# Designing a minibinder for a thioesterase domain

The target was a thioesterase domain-containing protein from an Acidiferrobacteraceae bacterium.

Target sequence: MSFETIIKVDKHHIDYLKHLNHVETVRFIEQGRSDWLKMCGLYALGVETIDGPPRYASVVVNINYNYRLECSLGELLRITTKPEHIGNKSYRLRHEMIKPDGSIAFDGQVISVVMDLTTRDIVPVPDCMARHFS

Starting binder: DDDDDDDDLDLGRFSVNFRGTDSKGNTVDVSLRADLDKGYMEVEYDSDDEKDEDVIELIFLAFILAIDYFRRLLFLKFQ

A model of the two together, with the target as the first chain:
Amino acid sequence: MSFETIIKVDKHHIDYLKHLNHVETVRFIEQGRSDWLKMCGLYALGVETIDGPPRYASVVVNINYNYRLECSLGELLRITTKPEHIGNKSYRLRHEMIKPDGSIAFDGQVISVVMDLTTRDIVPVPDCMARHFS
Amino acid sequence: DDDDDDDDLDLGRFSVNFRGTDSKGNTVDVSLRADLDKGYMEVEYDSDDEKDEDVIELIFLAFILAIDYFRRLLFLKFQ
Repeated sequence: MSFETIIKVDKHHIDYLKHLNHVETVRFIEQGRSDWLKMCGLYALGVETIDGPPRYASVVVNINYNYRLECSLGELLRITTKPEHIGNKSYRLRHEMIKPDGSIAFDGQVISVVMDLTTRDIVPVPDCMARHFS
Repeated sequence: DDDDDDDDLDLGRFSVNFRGTDSKGNTVDVSLRADLDKGYMEVEYDSDDEKDEDVIELIFLAFILAIDYFRRLLFLKFQ
């Protein structure tokens, strides 16, 4: 089972054609990715004090997105995030946005790197994330 | 032994590819490549109708993502 984020399409997500705006779709996917990173523990990794600034950041370097079906007001969308591939200093996640009837309205992949904010260097994908890849 | 998928990582470069549909229902691909060091953003698309509103929307979104990427990158590097 994939990691999921659930988002309901609300009035402010809709354009005047009564469908989910393409910009908002990207924001939904970003929320799903952020939720996945939080689940992995990236935002807490290396942080010494409660409420201290994060030590690591994920930075997206390549996006491949497919818009397939329209989404309507009130739909509960399942945003999935799957670890797909891990390289030395990069990783690829796959996303799907799934309508209530099970059809896929949007999918794609994102290639990202992890930056150590204390050194400003790209680092190998931390173990807290790497363990989720096959 | 082929680890070349990491060889070209450069935080100064960003790319996005969208596949969607134009206003007539035809599949359209929009791609953008951006390079901060060389100071360019290049967009390519496979539609003959430059005024198609759905194509324009994807192009605009690609630019928004690239600008947002570089804004975030600069924030992270110079915080």

All structures and binding outcomes here were computed, not measured.

## Trial 1: N17E/E57H/K77E

Binder strand residue N17 hydrogen-bonded to target N64, helix residue E57 lay against target H22, and K77's backbone bonded to target R120. The variant's predicted interaction was far weaker than that of the baseline, the starting design. E17 retained backbone pairing but lost the N64 hydrogen bond, and H57 only grazed H22. Either loss may have contributed.

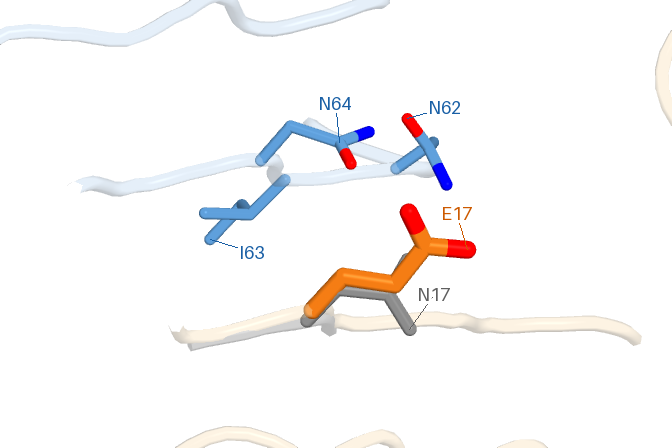
N17E beside target N62, I63 and N64, with the old side chain gray, the new one orange and target residues blue. In every panel, a dashed line is a polar contact in that particular model; only those that persist from model to model count as bonds in the text.

## Trial 2: R19P/L73F

Binder R19 paired backbones with target Y65 and Y67, while helical L73 brushed target M115. The edits greatly diminished predicted binding. The binder shifted, and F73 met target V61. Proline has no backbone NH to donate, which probably explained the lost pairing at position 19.

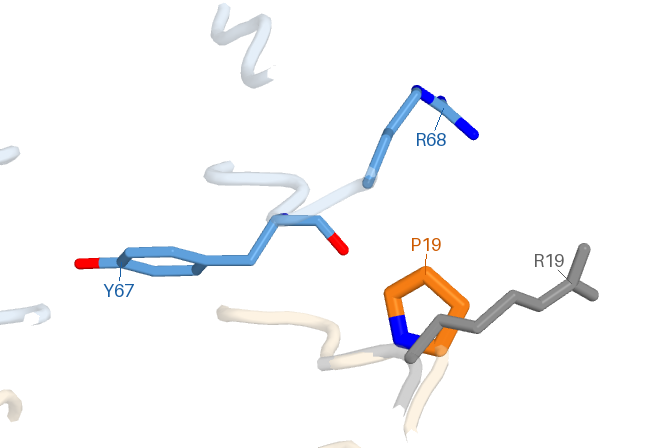
R19P near target Y67 and R68, with the old binder laid onto the new pose.

## Trial 3: S15A/N17P/L73E

Binder S15 and N17 paired with the target strand along V61, I63 and Y65, and L73 skimmed target M115. Against the baseline, the variant ranked far lower for predicted binding. It could not be placed reliably on the target. Proline disrupting the strand was a plausible, untested cause.

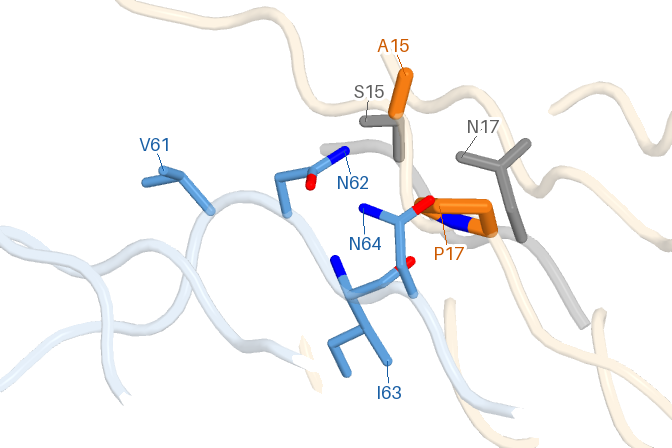
N17P and S15A near target V61 to N64, with the variant laid onto the earlier pose.

## Trial 4: F14M/V16Q

Binder F14 rested on target V61 and I63, and V16 on I63. The modelled interaction lost much of its strength. Both replacements made only glancing contact, suggesting that flexible or polar side chains covered this hydrophobic patch poorly.

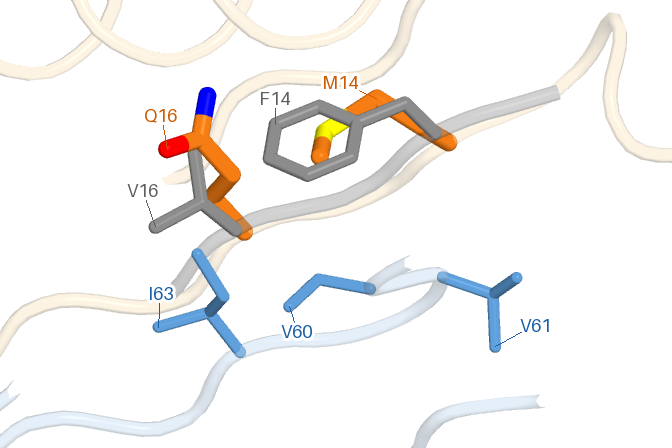
F14M and V16Q beside target V60, V61 and I63.

## Trial 5: D6L/L65N/K77W

Binder loop residue D6 hydrogen-bonded to target N88, K89 and S90. Helical L65 grazed target V26, E30 and I63, and K77 bonded to target R120. Predicted binding declined. W77 added packing on R120, but L6 merely leaned on S90. Losing aspartate's hydrogen bonds, or making position 65 polar, may have outweighed that gain.

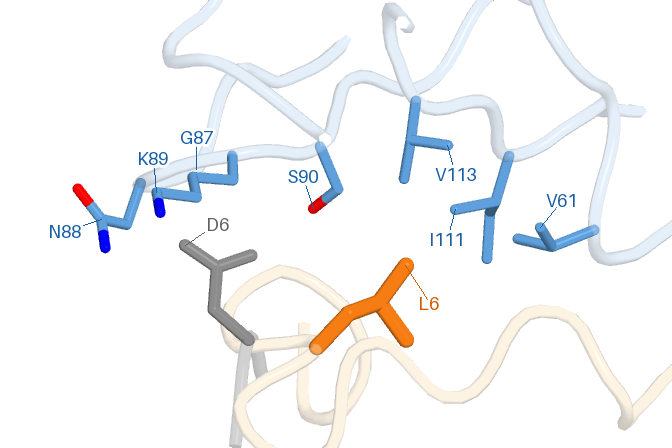
D6L near target N88, K89 and S90.

## Trial 6: L9D/F14G/F78N

Binder loop residue L9 contacted target K89, S90 and V113, F14 covered target V61 and I63, and F78 brushed target R120. The variant fell below the baseline in predicted binding. D9 and N78 found no stable partners, and G14 scarcely reached V61. Lost hydrophobic packing was the likely cost.

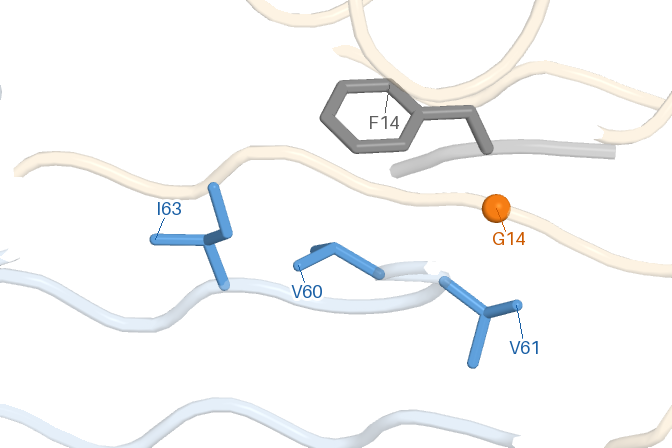
F14G beside target V60, V61 and I63.

## Trial 7: L9F/R72K/L76F

Binder L9 lay on target K89, S90 and V113. In the helix, R72 bonded to target S58's backbone, and L76 touched target A57, L117 and R120. The predicted interaction kept about the baseline's strength. F9 and K72 largely disengaged, while F76 added packing on target V59 and M115, perhaps compensating.

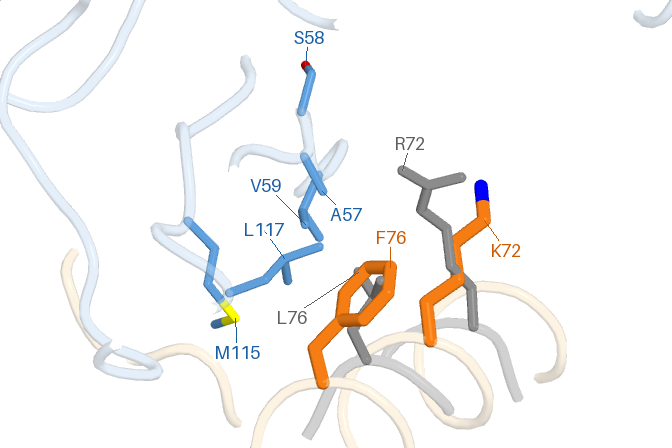
L76F and R72K near target A57, S58, V59, M115 and L117.

## Trial 8: Y69V/K77L

Binder helix residue Y69 sat on target V59 and V60, while K77 bonded to target R120 through its backbone. The pair enhanced predicted binding and became the baseline. L77 kept that bond and packed against target M115 and R120. V69 made little contact, but binder L65 settled onto target I63. Leucine plausibly suited methionine's nonpolar surface better than lysine, though neither edit was tested alone.

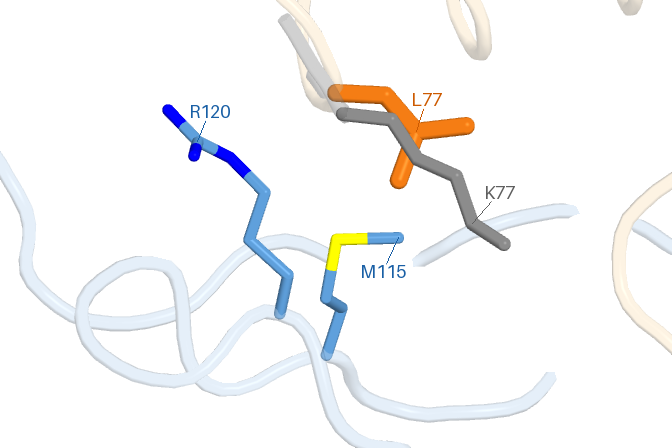
K77L beside target M115 and R120.

## Trial 9: L61V/L76I

Binder helix residue L61 touched target H22, V23, V26 and Y67, and L76 touched target A57, L117 and R120. The variant ranked about level with the baseline for predicted binding and was not retained. Binder V61 kept only H22 and V23, and I76 only L117. The surrendered contacts were apparently dispensable.

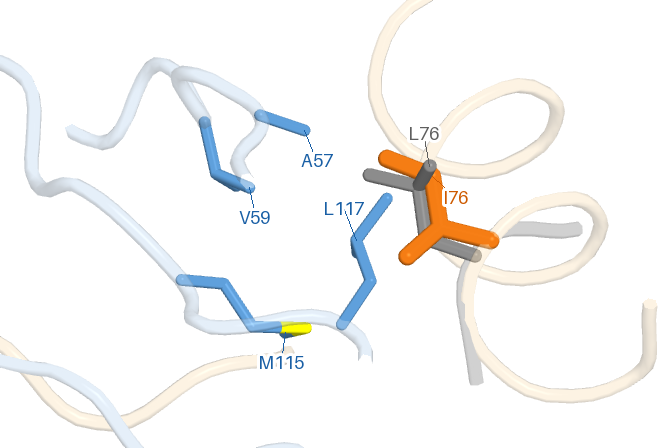
L76I near target A57, V59, M115 and L117.

## Trial 10: S15W/L58I

Besides pairing backbones, binder S15 hydrogen-bonded to target N62, and helical L58 lay against target Y67. The predicted interaction weakened sharply. W15 preserved the pairing and packed on N62, whereas I58 left Y67. Tryptophan's bulk or isoleucine's different branching could have been responsible.

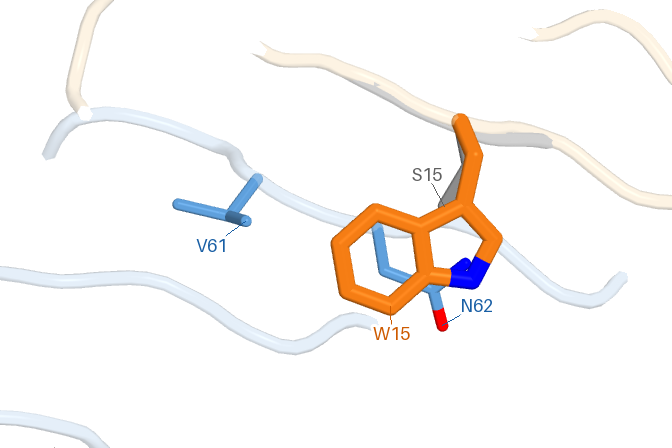
S15W beside target V61 and N62.

## Trial 11: E57P/L76R/Q79R

Binder E57 contacted target H22, L76 packed against target A57 and L117, and the backbones of L76 and terminal Q79 bonded to target R120. The edits reduced predicted binding. P57 lost H22, and both R120 bonds disappeared, although R76 reached target S58's backbone. Positive charges near R120 may have been unfavorable.

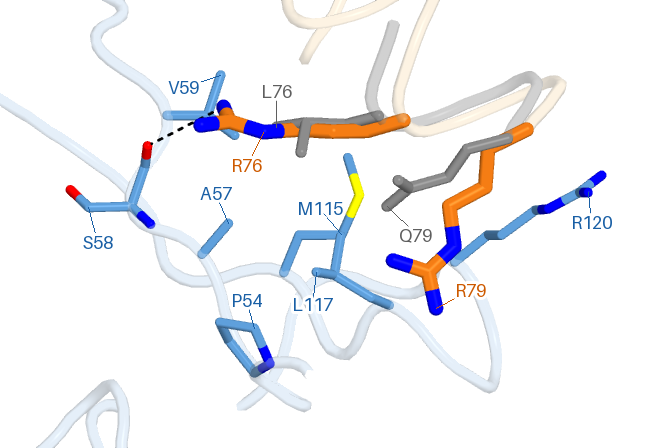
L76R and Q79R near target A57, S58, L117 and R120.

## Trial 12: L11P/L61V/L76I

Binder loop residue L11 rested on target V59, M115 and I122, while L61 and L76 sat as before trial 9. The variant outranked the baseline in predicted binding and replaced it. P11 kept leucine's partners, binder V61 held target H22 and V23, and I76 touched target L45, L117 and R120. Since L61V/L76I alone had been neutral, L11P made the difference in this combination, perhaps by stiffening the loop in its bound shape.

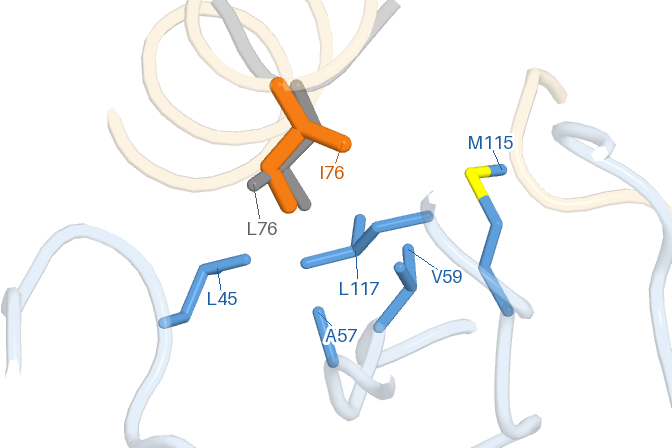
L76I near target L45, A57, V59, M115 and L117.

## Trial 13: D10V/E57K/R72K

Binder loop residue D10 grazed target V61, E57 lay against target H22, and R72 now formed a salt bridge with target E30. The modelled interaction held roughly steady, and the baseline stayed. Each replacement reproduced the old contact, even with the charge reversed at 57, suggesting that packing mattered more than charge there.

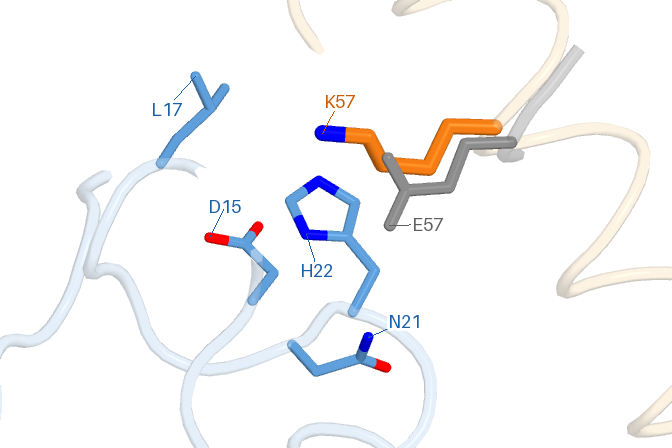
E57K near target D15, L17, N21 and H22.

## Trial 14: V16I/L58R

Binder V16 rested on target I63, and L58 on target Y67. Predicted binding dropped steeply. Both replacements kept those partners, so the contacts did not explain the result. With trial 10, it hinted that position 58 preferred leucine.

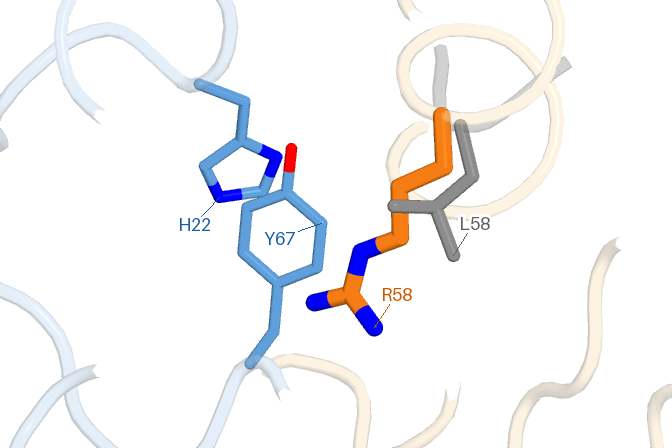
L58R beside target H22 and Y67.

## Trial 15: S15I/R72K

Binder S15 hydrogen-bonded to target N62, and R72 bridged to target E30. Predicted binding ranked about equal to the baseline, which was kept. I15 preserved backbone pairing without the N62 bond, and K72 lost the salt bridge. Neither polar contact seemed essential.

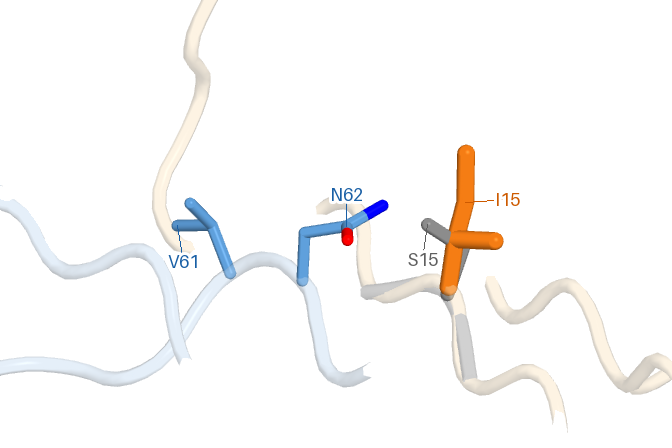
S15I beside target V61 and N62.

## Trial 16: R13K/F14Y/L77I

Binder strand residue R13 brushed target V61, F14 covered target V60, V61 and I63, and L77 touched target M115 and R120. The predicted interaction lost strength against the baseline. K13 changed little, but Y14 lost I63 and I77 lost M115. Both hydrophobic sites may have been sensitive to small changes in side chain.

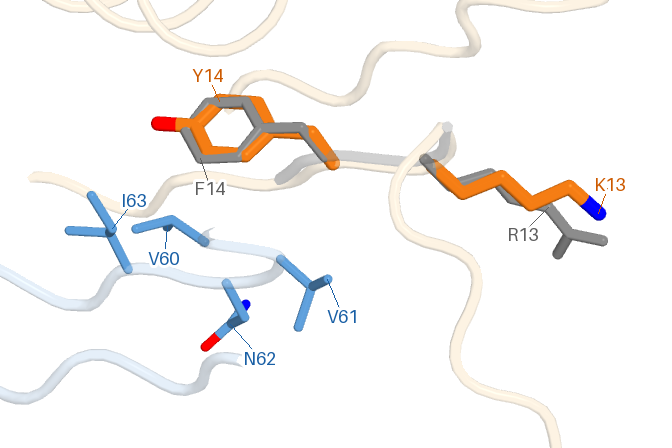
F14Y and R13K beside target V60 to I63.

## What the target wants

The best design by prediction came from trial 12 and carried L11P/L61V/Y69V/L76I/K77L.

Final binder: DDDDDDDDLDPGRFSVNFRGTDSKGNTVDVSLRADLDKGYMEVEYDSDDEKDEDVIELIFVAFILAIDVFRRLLFILFQ

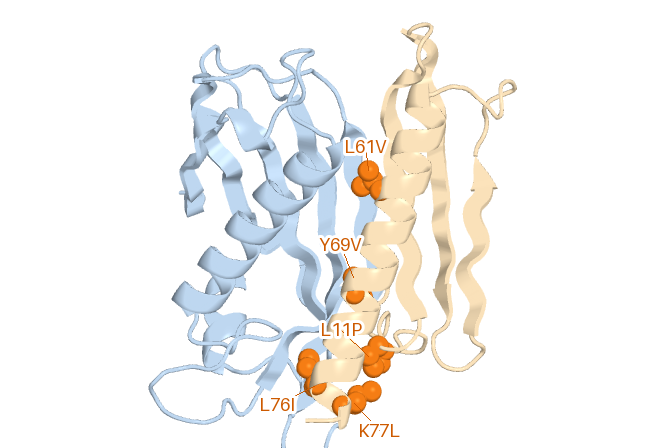
The final complex, with the target pale blue, the binder pale orange and side chains that differ from the start as orange spheres.

The predictions favored a binder strand whose positions 15, 17 and 19 paired backbones with target V61 to Y67, with F14, V16 and F18 covering the hydrophobic side chains alongside. In the binder's loop, they favored D6 bonding to target N88 and S90, and proline at 11 over target V59, M115 and I122. Along its helix, they favored nonpolar packing: L58 on target Y67, leucine or valine at 61 by target H22 and V23, a hydrophobe at 76 on target L117, and L77 on target M115.

Isoleucine at 15 and lysine at 57 or 72 appeared tolerable. The predictions argued against proline in the pairing strand, replacing F14 or L58, and removing D6's hydrogen bonds, although each warning rested on trials that combined several edits.